# Changes to a minibinder against a Thiomonas TPR repeat protein

The target was the tetratricopeptide TPR_2 repeat protein from Thiomonas.

Target sequence: MTPTPPKTRRQFEADAQKAHFARIRHVSKTCNDDLALRAKLLARCAELYREDLARAEADYRKQQSEAGQR

Starting minibinder: MSKKKLAEIAFERFLKLIKKAEIKISEKQFKELRKLYIKALIKDEAKTREKLYDILEEISEENGNKEFTAAPAQKFESSLRKIMSN

Folding the sequences together gives this model.
Amino acid sequence: MTPTPPKTRRQFEADAQKAHFARIRHVSKTCNDDLALRAKLLARCAELYREDLARAEADYRKQQSEAGQR
Amino acid sequence: MSKKKLAEIAFERFLKLIKKAEIKISEKQFKELRKLYIKALIKDEAKTREKLYDILEEISEENGNKEFTAAPAQKFESSLRKIMSN
């Protein structure tokens, strides 16, 4: 069994960024003619992105803490 | 200031993101990107925005830098909102 190499901070953040792009694109595609609604949903996307980034940071720190244990 | 001039200024700011991220794009990609970016800011059409996001994703994948597309997409949407509310 080949162990999975530890993820870098950037790799944890990349998942959050991919999700953020997908959400922005989905909102853009589905809210064609309602700029006010689209702006509101994009603000929600930004909130979800901040939450995902906080989770990514917590996951990275947990990985680093476990790697430092002997 | 006209929408076209505002859109051109927004595209120049977007190019700073490309340079800062050290993203390489071909001359063909640059011309298409500029055309789509400016057109989407002047005329808010979903099909134009979708093409813009397609080329942004293509550029990101070719450069191995997925975070590039999220930041520029967010910047584009912010610029669009400002232009359309004026």

All structures and binding effects described here were predicted by computation, and none was measured.

## Trial 1: R49Q, D54E, E67K and E77R

Together, these changes were predicted to be severely damaging. In binder helix 3, Arg49 had hydrogen-bonded to target Ser28, and Asp54 had formed a salt bridge with target Arg25. In binder helix 4, Glu67 and Glu77 had rested against target Gln17 and Leu42, respectively.

The variant could not be placed reliably on the target, so its new contacts were unknown. Turning acids into bases plausibly suited this arginine-rich surface poorly, and the shorter glutamine may have fallen short of target Ser28. The starting design remained the current lead.

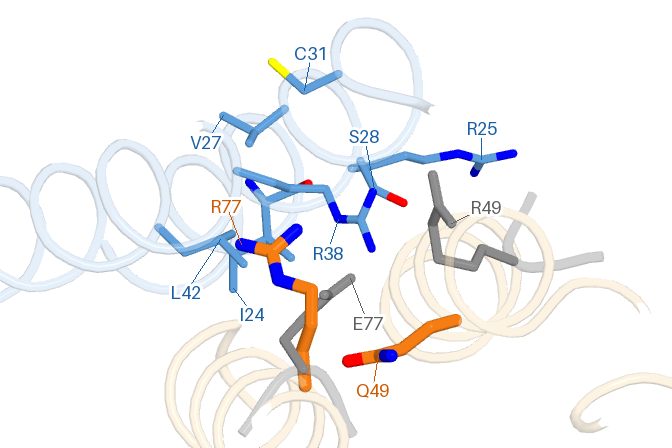
R49Q and E77R, with old side chains in gray, new ones in orange, and target residues including Ser28, Arg38 and Leu42 in blue. In every panel, a dashed line is a polar contact in that particular model; some don't hold up in repeat predictions, and the text doesn't count them.

## Trial 2: D44W, E57Q, T69K and R81V

This set was expected to reduce affinity sharply. The binder's loop residue Asp44 had paired with target Arg38, and its Glu57 with target Arg25. Binder Glu57 and Thr69 had also touched target Phe21, while binder Arg81 lay against target Ala39.

No dependable binding mode emerged. Neither tryptophan nor glutamine could keep a salt bridge, and lysine brought a long, charged chain to a position beside an aromatic ring. Any of these could have contributed.

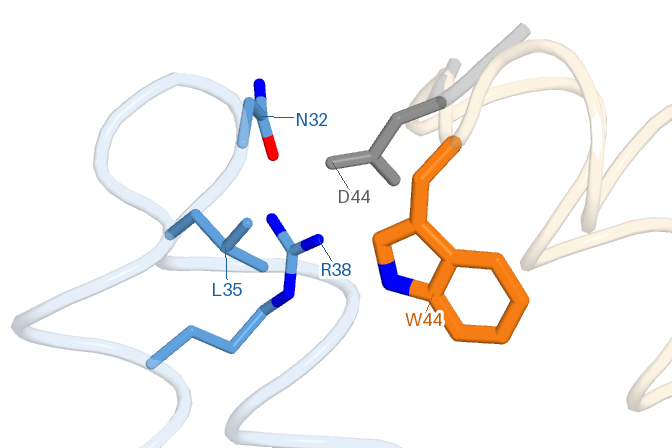
D44W shown with target Asn32, Leu35 and Arg38.

## Trial 3: E67D and E77F

The prediction for this helix 4 pair was a strongly destabilized complex. Binder Glu67 had contacted target Gln17, and binder Glu77 had contacted target Leu42. Aspartate kept the charge but shortened the reach, while phenylalanine replaced a flexible acid with a rigid ring. Although a ring can pack well on leucine, this one may have been too bulky. The variant's placement was too uncertain to check that idea.

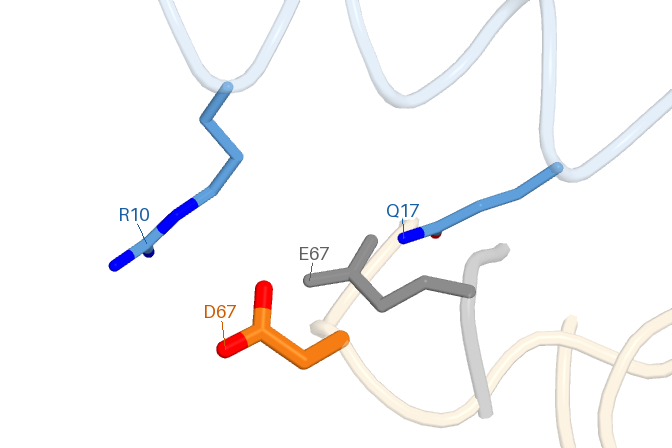
E67D shown with target Arg10 and Gln17.

## Trial 4: Y53K and L80F

A large loss of affinity was expected from these changes. Binder Tyr53, in helix 3, had lain against target Phe21 and Arg25, whereas binder Leu80, in helix 4, had only grazed target Arg38. No trustworthy pose was found for the variant. One reasonable reading was that lysine gave up the tyrosine's broad packing surface and put positive charge near target Arg25, though the added phenylalanine could have shared the blame.

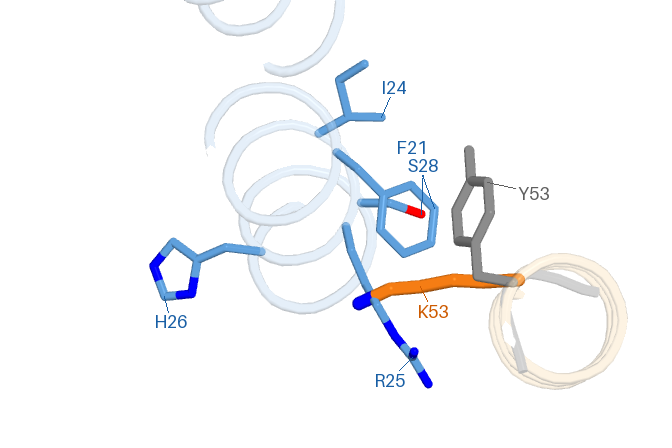
Y53K with nearby target residues, including Phe21, Ile24 and Arg25.

## Trial 5: R49G, E50D, E57A and E67L

This combination was predicted to be highly damaging, and it left the binding geometry unresolved. Glycine removed the binder side chain that had hydrogen-bonded to target Ser28, and its flexibility may also have loosened helix 3. Alanine removed the acid that had paired with target Arg25. The other changes were harder to judge: binder Glu50 had made only glancing contact with target Arg25 and Lys29, and binder Glu67 had leaned on target Gln17.

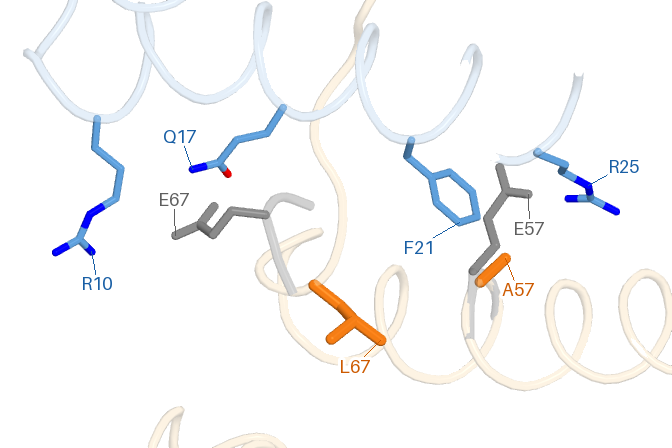
E67L and E57A shown with target Arg10, Gln17, Phe21 and Arg25.

## Trial 6: E57Q and E67R

These changes were predicted to destabilize the complex greatly. Glutamine kept roughly the shape of binder Glu57 but lacked the charge for its salt bridge with target Arg25. Arginine reversed the charge at binder position 67, near target Gln17 and Arg10. Without a credible model of the bound variant, a poorer charge match could only be inferred. The starting design was still the current lead.

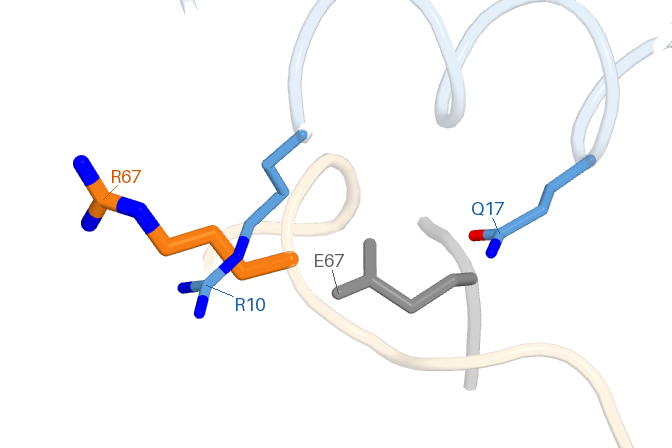
E67R alongside target Arg10 and Gln17.

## Trial 7: G64S and T69A

This pair was expected to enhance affinity greatly. Binder Gly64, in the loop before helix 4, had made no consistent contact, whereas serine hydrogen-bonded to target Arg10. Binder Thr69 had touched target Phe21. The smaller alanine nestled among target Gln17, Phe21 and Tyr49 and made a backbone hydrogen bond to target His20.

The binder also shifted on the target. Its Arg49 now lay against target Arg38 and its Ser60 against target Phe21. Binder Tyr53 moved from target Phe21 and Arg25 to Ile24, and binder Ala46 lost its packing with target Asn32. Removing threonine's branch may have let helix 4 settle closer, but the serine's share could not be separated. Both changes were carried forward in the new current lead.

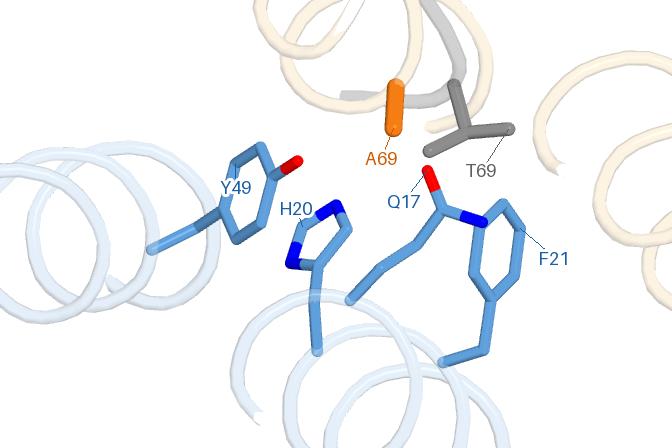
T69A shown with target Gln17, His20, Phe21 and Tyr49.

## Trial 8: R49N, S60L, A69M and R81A

Relative to the new current lead, this set was predicted to be very damaging. Binder Ser60 and Ala69 had both sat against target Phe21, so leucine and methionine may have crowded that ring. The other changes shortened side chains: binder Arg49 had reached target Ser28 and Asn32 with hydrogen bonds, and binder Arg81 had covered target Leu35 and Ala39. The variant had no convincing pose to distinguish these explanations.

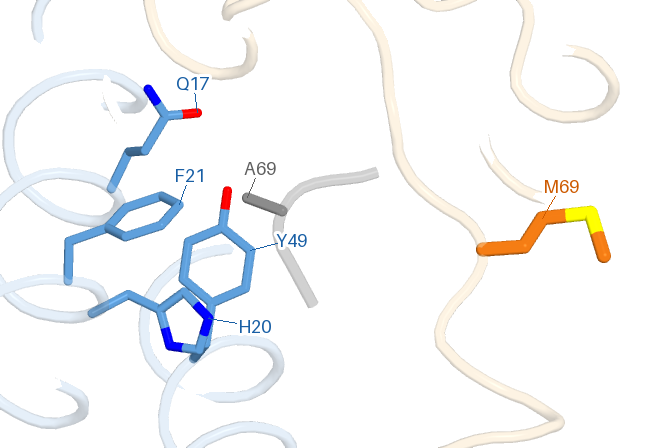
A69M amid target Gln17, His20, Phe21 and Tyr49.

## Trial 9: A46N, A69Q, A73L and E77L

Affinity was expected to fall steeply with these changes, and the new contacts could not be established. Binder Ala69 had fitted against target Phe21 and Tyr49, and binder Ala73, a helical turn away, against target Ile24. Enlarging both could have held helix 4 off the surface. Leucine also lacked the charge that had linked binder Glu77 to target Arg38 in the current lead. Binder Ala46 had merely brushed target Asn32.

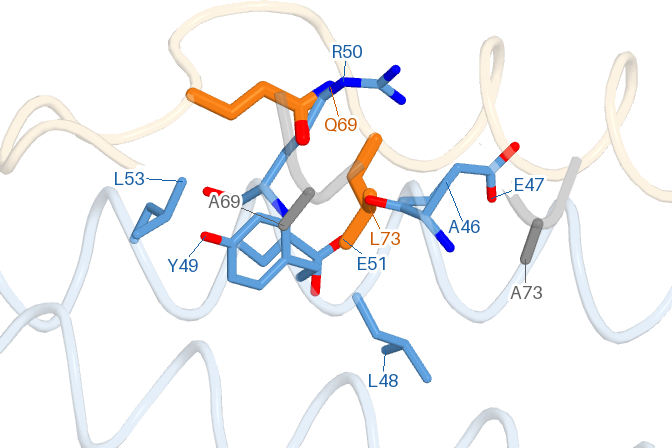
A69Q and A73L shown with target residues including Ala46, Tyr49 and Arg50.

## Trial 10: A46V and A73P

Severe destabilization of the complex was predicted for this pair. Binder Ala73 had met target Ile24 from within helix 4, where proline, lacking a backbone amide hydrogen, would tend to distort the helix. That seemed a likelier cause than valine at binder position 46, which had only skimmed target Asn32. However, the changes were not tested separately, and no reliable structure resulted.

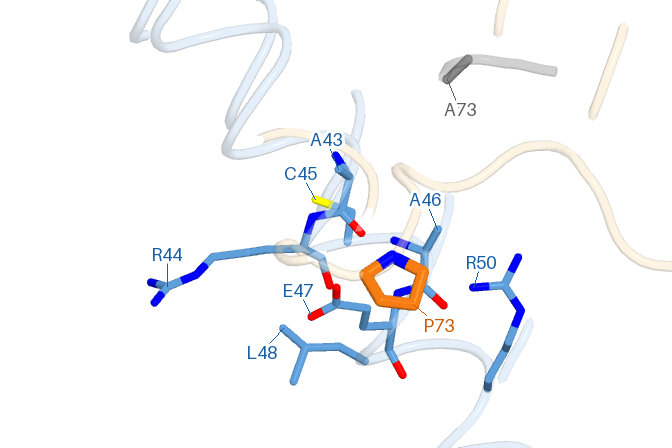
A73P shown with target residues including Ala43, Ala46 and Glu47.

## Trial 11: R49K and E57A

These helix 3 changes were expected to reduce affinity substantially. Lysine preserved the charge of binder Arg49 but not its branched guanidinium group, which was well suited to hydrogen bonding with target Ser28 and Asn32. Alanine could not reproduce the salt bridge from binder Glu57 to target Arg25, and offered less surface to target Phe21. Either loss might have mattered, as the bound arrangement remained uncertain.

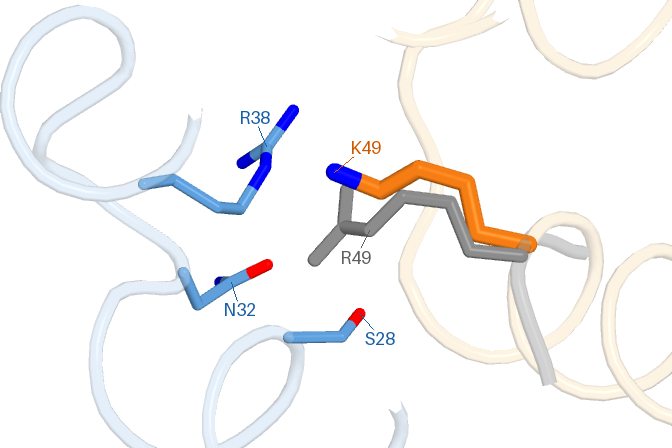
R49K shown with target Ser28, Asn32 and Arg38.

## Trial 12: A46Q and A69T

This pair was predicted to be strongly damaging. Binder Gln46 made only faint contact with target Lys29 and Asn32, much as alanine had with the latter. The restored Thr69 made no lasting contact, giving up the alanine's packing and its backbone hydrogen bond to target His20.

The binder moved, and its Lys66 lost a salt bridge to target Glu13 and a backbone hydrogen bond to target Tyr49. New contacts from binder Tyr53 to target Arg25 and Ser28, and from binder Glu67 to target Arg10, apparently did not compensate. Since binder Ser64 was still present, the result suggested that Ala69 mattered in its own right, although A46Q prevented a clean test.

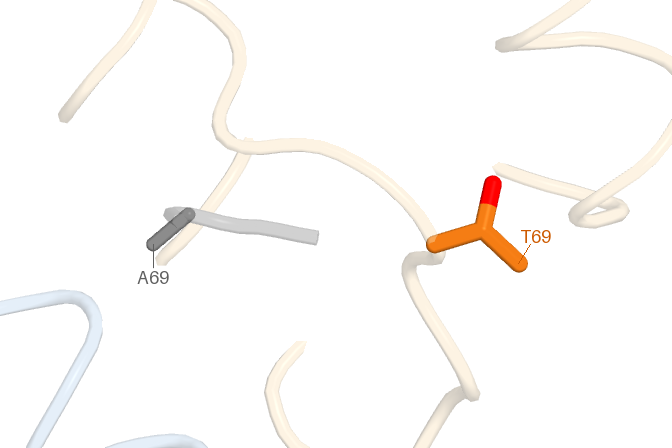
A69T on the binder, with no target residue near enough to be drawn.

## Trial 13: S60A and E61M

These changes were predicted to be tolerated, leaving affinity essentially unchanged. Alanine at binder position 60 kept the serine's contact with target Phe21. Binder Glu61 had made a backbone hydrogen bond to target Arg10, whereas methionine stretched along target Ala14, Gln17 and Lys18.

The neighboring binder loop gained contacts with target Arg10 and Gln17, but helix 4 lost packing against target Ile24, Ala39 and Ala43. The gains and losses may have cancelled, and neither change was kept.

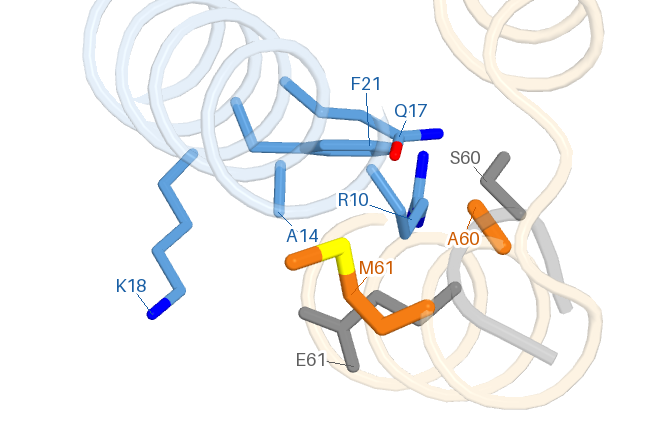
E61M and S60A shown with target Arg10, Ala14, Gln17, Lys18 and Phe21.

## Trial 14: E61A and L80W

A much less stable complex was predicted here. The changed positions did little to explain it: binder Ala61 retained the backbone hydrogen bond to target Arg10, and binder Trp80 touched target Leu35 as leucine had.

Elsewhere, binder Tyr53 gained contact with target Arg25, but binder Lys66 lost its hydrogen bond to target Tyr49, and binder Ala69 and Arg81 lost their packing with target Phe21 and Leu35, respectively. The bulky indole may have disturbed the seating of helix 4, though a cost from E61A could not be excluded.

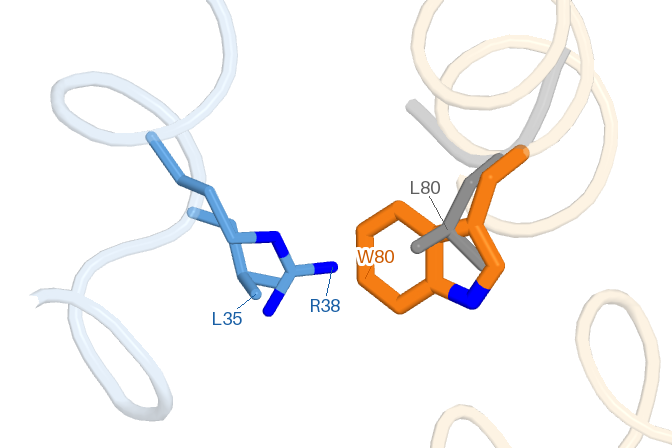
L80W beside target Leu35 and Arg38.

## Trial 15: Y53R and E77R

Introducing these arginines was expected to reduce affinity drastically. Binder Tyr53 had covered target Ile24, close to target Arg25. Binder Glu77 had lain across target Arg38, Ala39 and Leu42, pairing its charge with that arginine. Both changes therefore put positive charge near positive charge. Repulsion was a natural inference, although the variant yielded no well-defined complex to inspect.

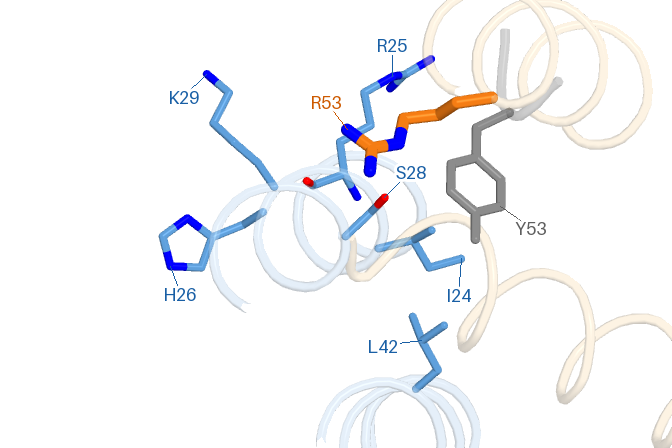
Y53R with surrounding target residues, including Ile24, Arg25 and Ser28.

## Trial 16: A69S and A70E

This pair was predicted to destabilize the complex severely. Binder Ser69 touched and hydrogen-bonded to target Tyr49, but lacked the alanine's contacts with target Gln17, His20 and Phe21. Binder Glu70 exchanged packing on target Tyr49 for a salt bridge with target Arg50. Meanwhile, binder Lys66 lost its links to target Glu13 and Tyr49. The new polar interactions appeared to be a poor trade for the close fit of the alanines.

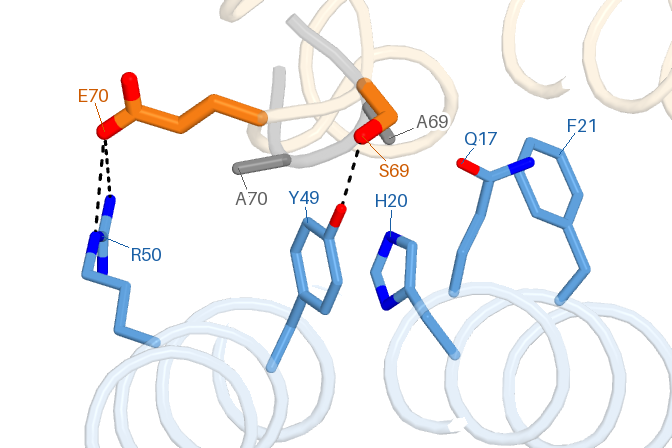
A69S and A70E shown with target Gln17, His20, Phe21, Tyr49 and Arg50.

## Trial 17: E57K and A69F

These changes were predicted to be heavily damaging, with no reliable placement of the binder. Lysine put a positive charge where binder Glu57 had paired with target Arg25. Phenylalanine introduced a large ring where binder Ala69 had fitted among target Gln17, Phe21 and Tyr49. Repulsion and crowding were both plausible. The design from trial 7 remained the current lead.

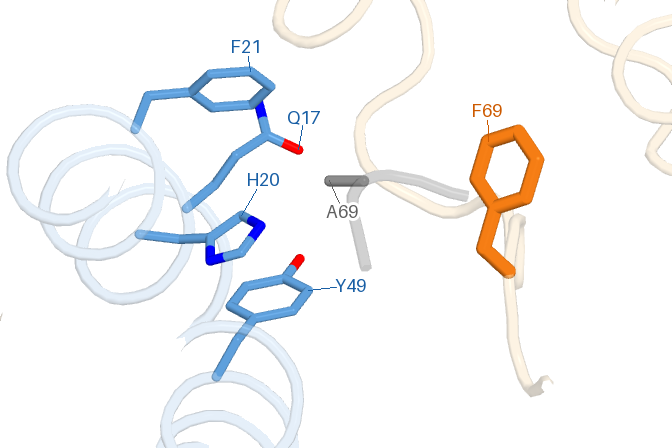
A69F shown with target Gln17, His20, Phe21 and Tyr49.

## Trial 18: E61L, Q74L, E77Q and R81M

This combination was predicted to be advantageous. Binder Leu61 kept the backbone hydrogen bond to target Arg10 and added packing against target Ala14, Gln17 and Lys18. In helix 4, Leu74 reached target Leu42 as well as Ala43, which glutamine had already touched. Binder Met81 retained the arginine's contacts with target Leu35 and Ala39 and added target Ala36.

Binder Gln77 replaced the salt bridge to target Arg38 with a hydrogen bond, preserved the glutamate's packing, and also hydrogen-bonded to the backbone of target Leu35. Elsewhere, binder Ser60 and Asn63 gained backbone hydrogen bonds to target Arg10, while binder Ala69 lost contact with target Gln17.

Better nonpolar coverage of the target's leucines and alanines was a likely explanation, but no single change could be credited. Methionine at binder position 61 had made similar packing contacts in trial 13 without a net gain. All four changes were carried forward.

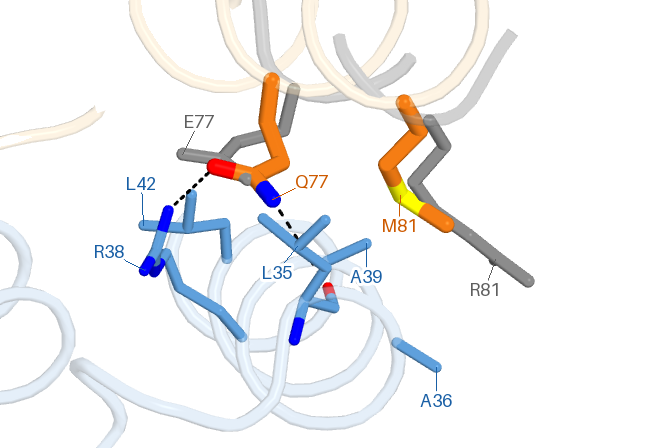
E77Q and R81M shown with target Leu35, Ala36, Arg38, Ala39 and Leu42.

## The final design and what the predictions favored

The best design came from trial 18 and carried E61L, G64S, T69A, Q74L, E77Q and R81M. Its predicted binding was far better than that of the starting design.

Final sequence: MSKKKLAEIAFERFLKLIKKAEIKISEKQFKELRKLYIKALIKDEAKTREKLYDILEEISLENSNKEFAAAPALKFQSSLMKIMSN

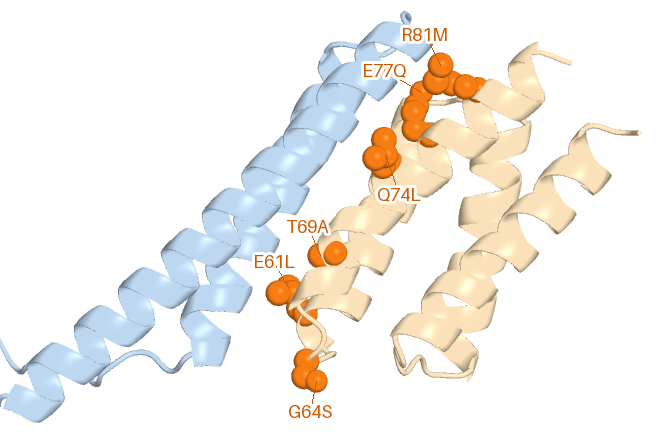
The whole final complex, with the target in pale blue, the binder in pale orange, and side chains that differ from the start as orange spheres.

The predictions favored small side chains where binder helix 4 met target Phe21, Ile24 and Tyr49, namely Ala69, Ala70 and Ala73. The evidence was strongest for Ala69, since every variant replacing it fared far worse, though always with other changes present. Around that center, they favored aliphatic coverage: binder Leu61 along target Ala14, Gln17 and Lys18, and binder Leu74, Leu80, Met81 and Met84 over the patch from target Leu35 to Ala43.

The favored polar contacts largely addressed the target's arginines. Binder Asp44 paired with target Arg38, and binder Asp54 and Glu57 with target Arg25, beside the ring of binder Tyr53. Position 77 accommodated glutamate or glutamine, both able to engage target Arg38, while the end of binder helix 3 and its loop held target Arg10 through backbone hydrogen bonds. Basic binder residues had specific partners, with Arg49 bonding to target Ser28 and Asn32, and Lys66 to target Glu13.

The predictions disfavored combinations that removed the acid at binder position 57, added positive charge at 53, 57, 67 or 77, replaced Arg49, enlarged the central alanines, or put proline at 73 or an aromatic ring at 80.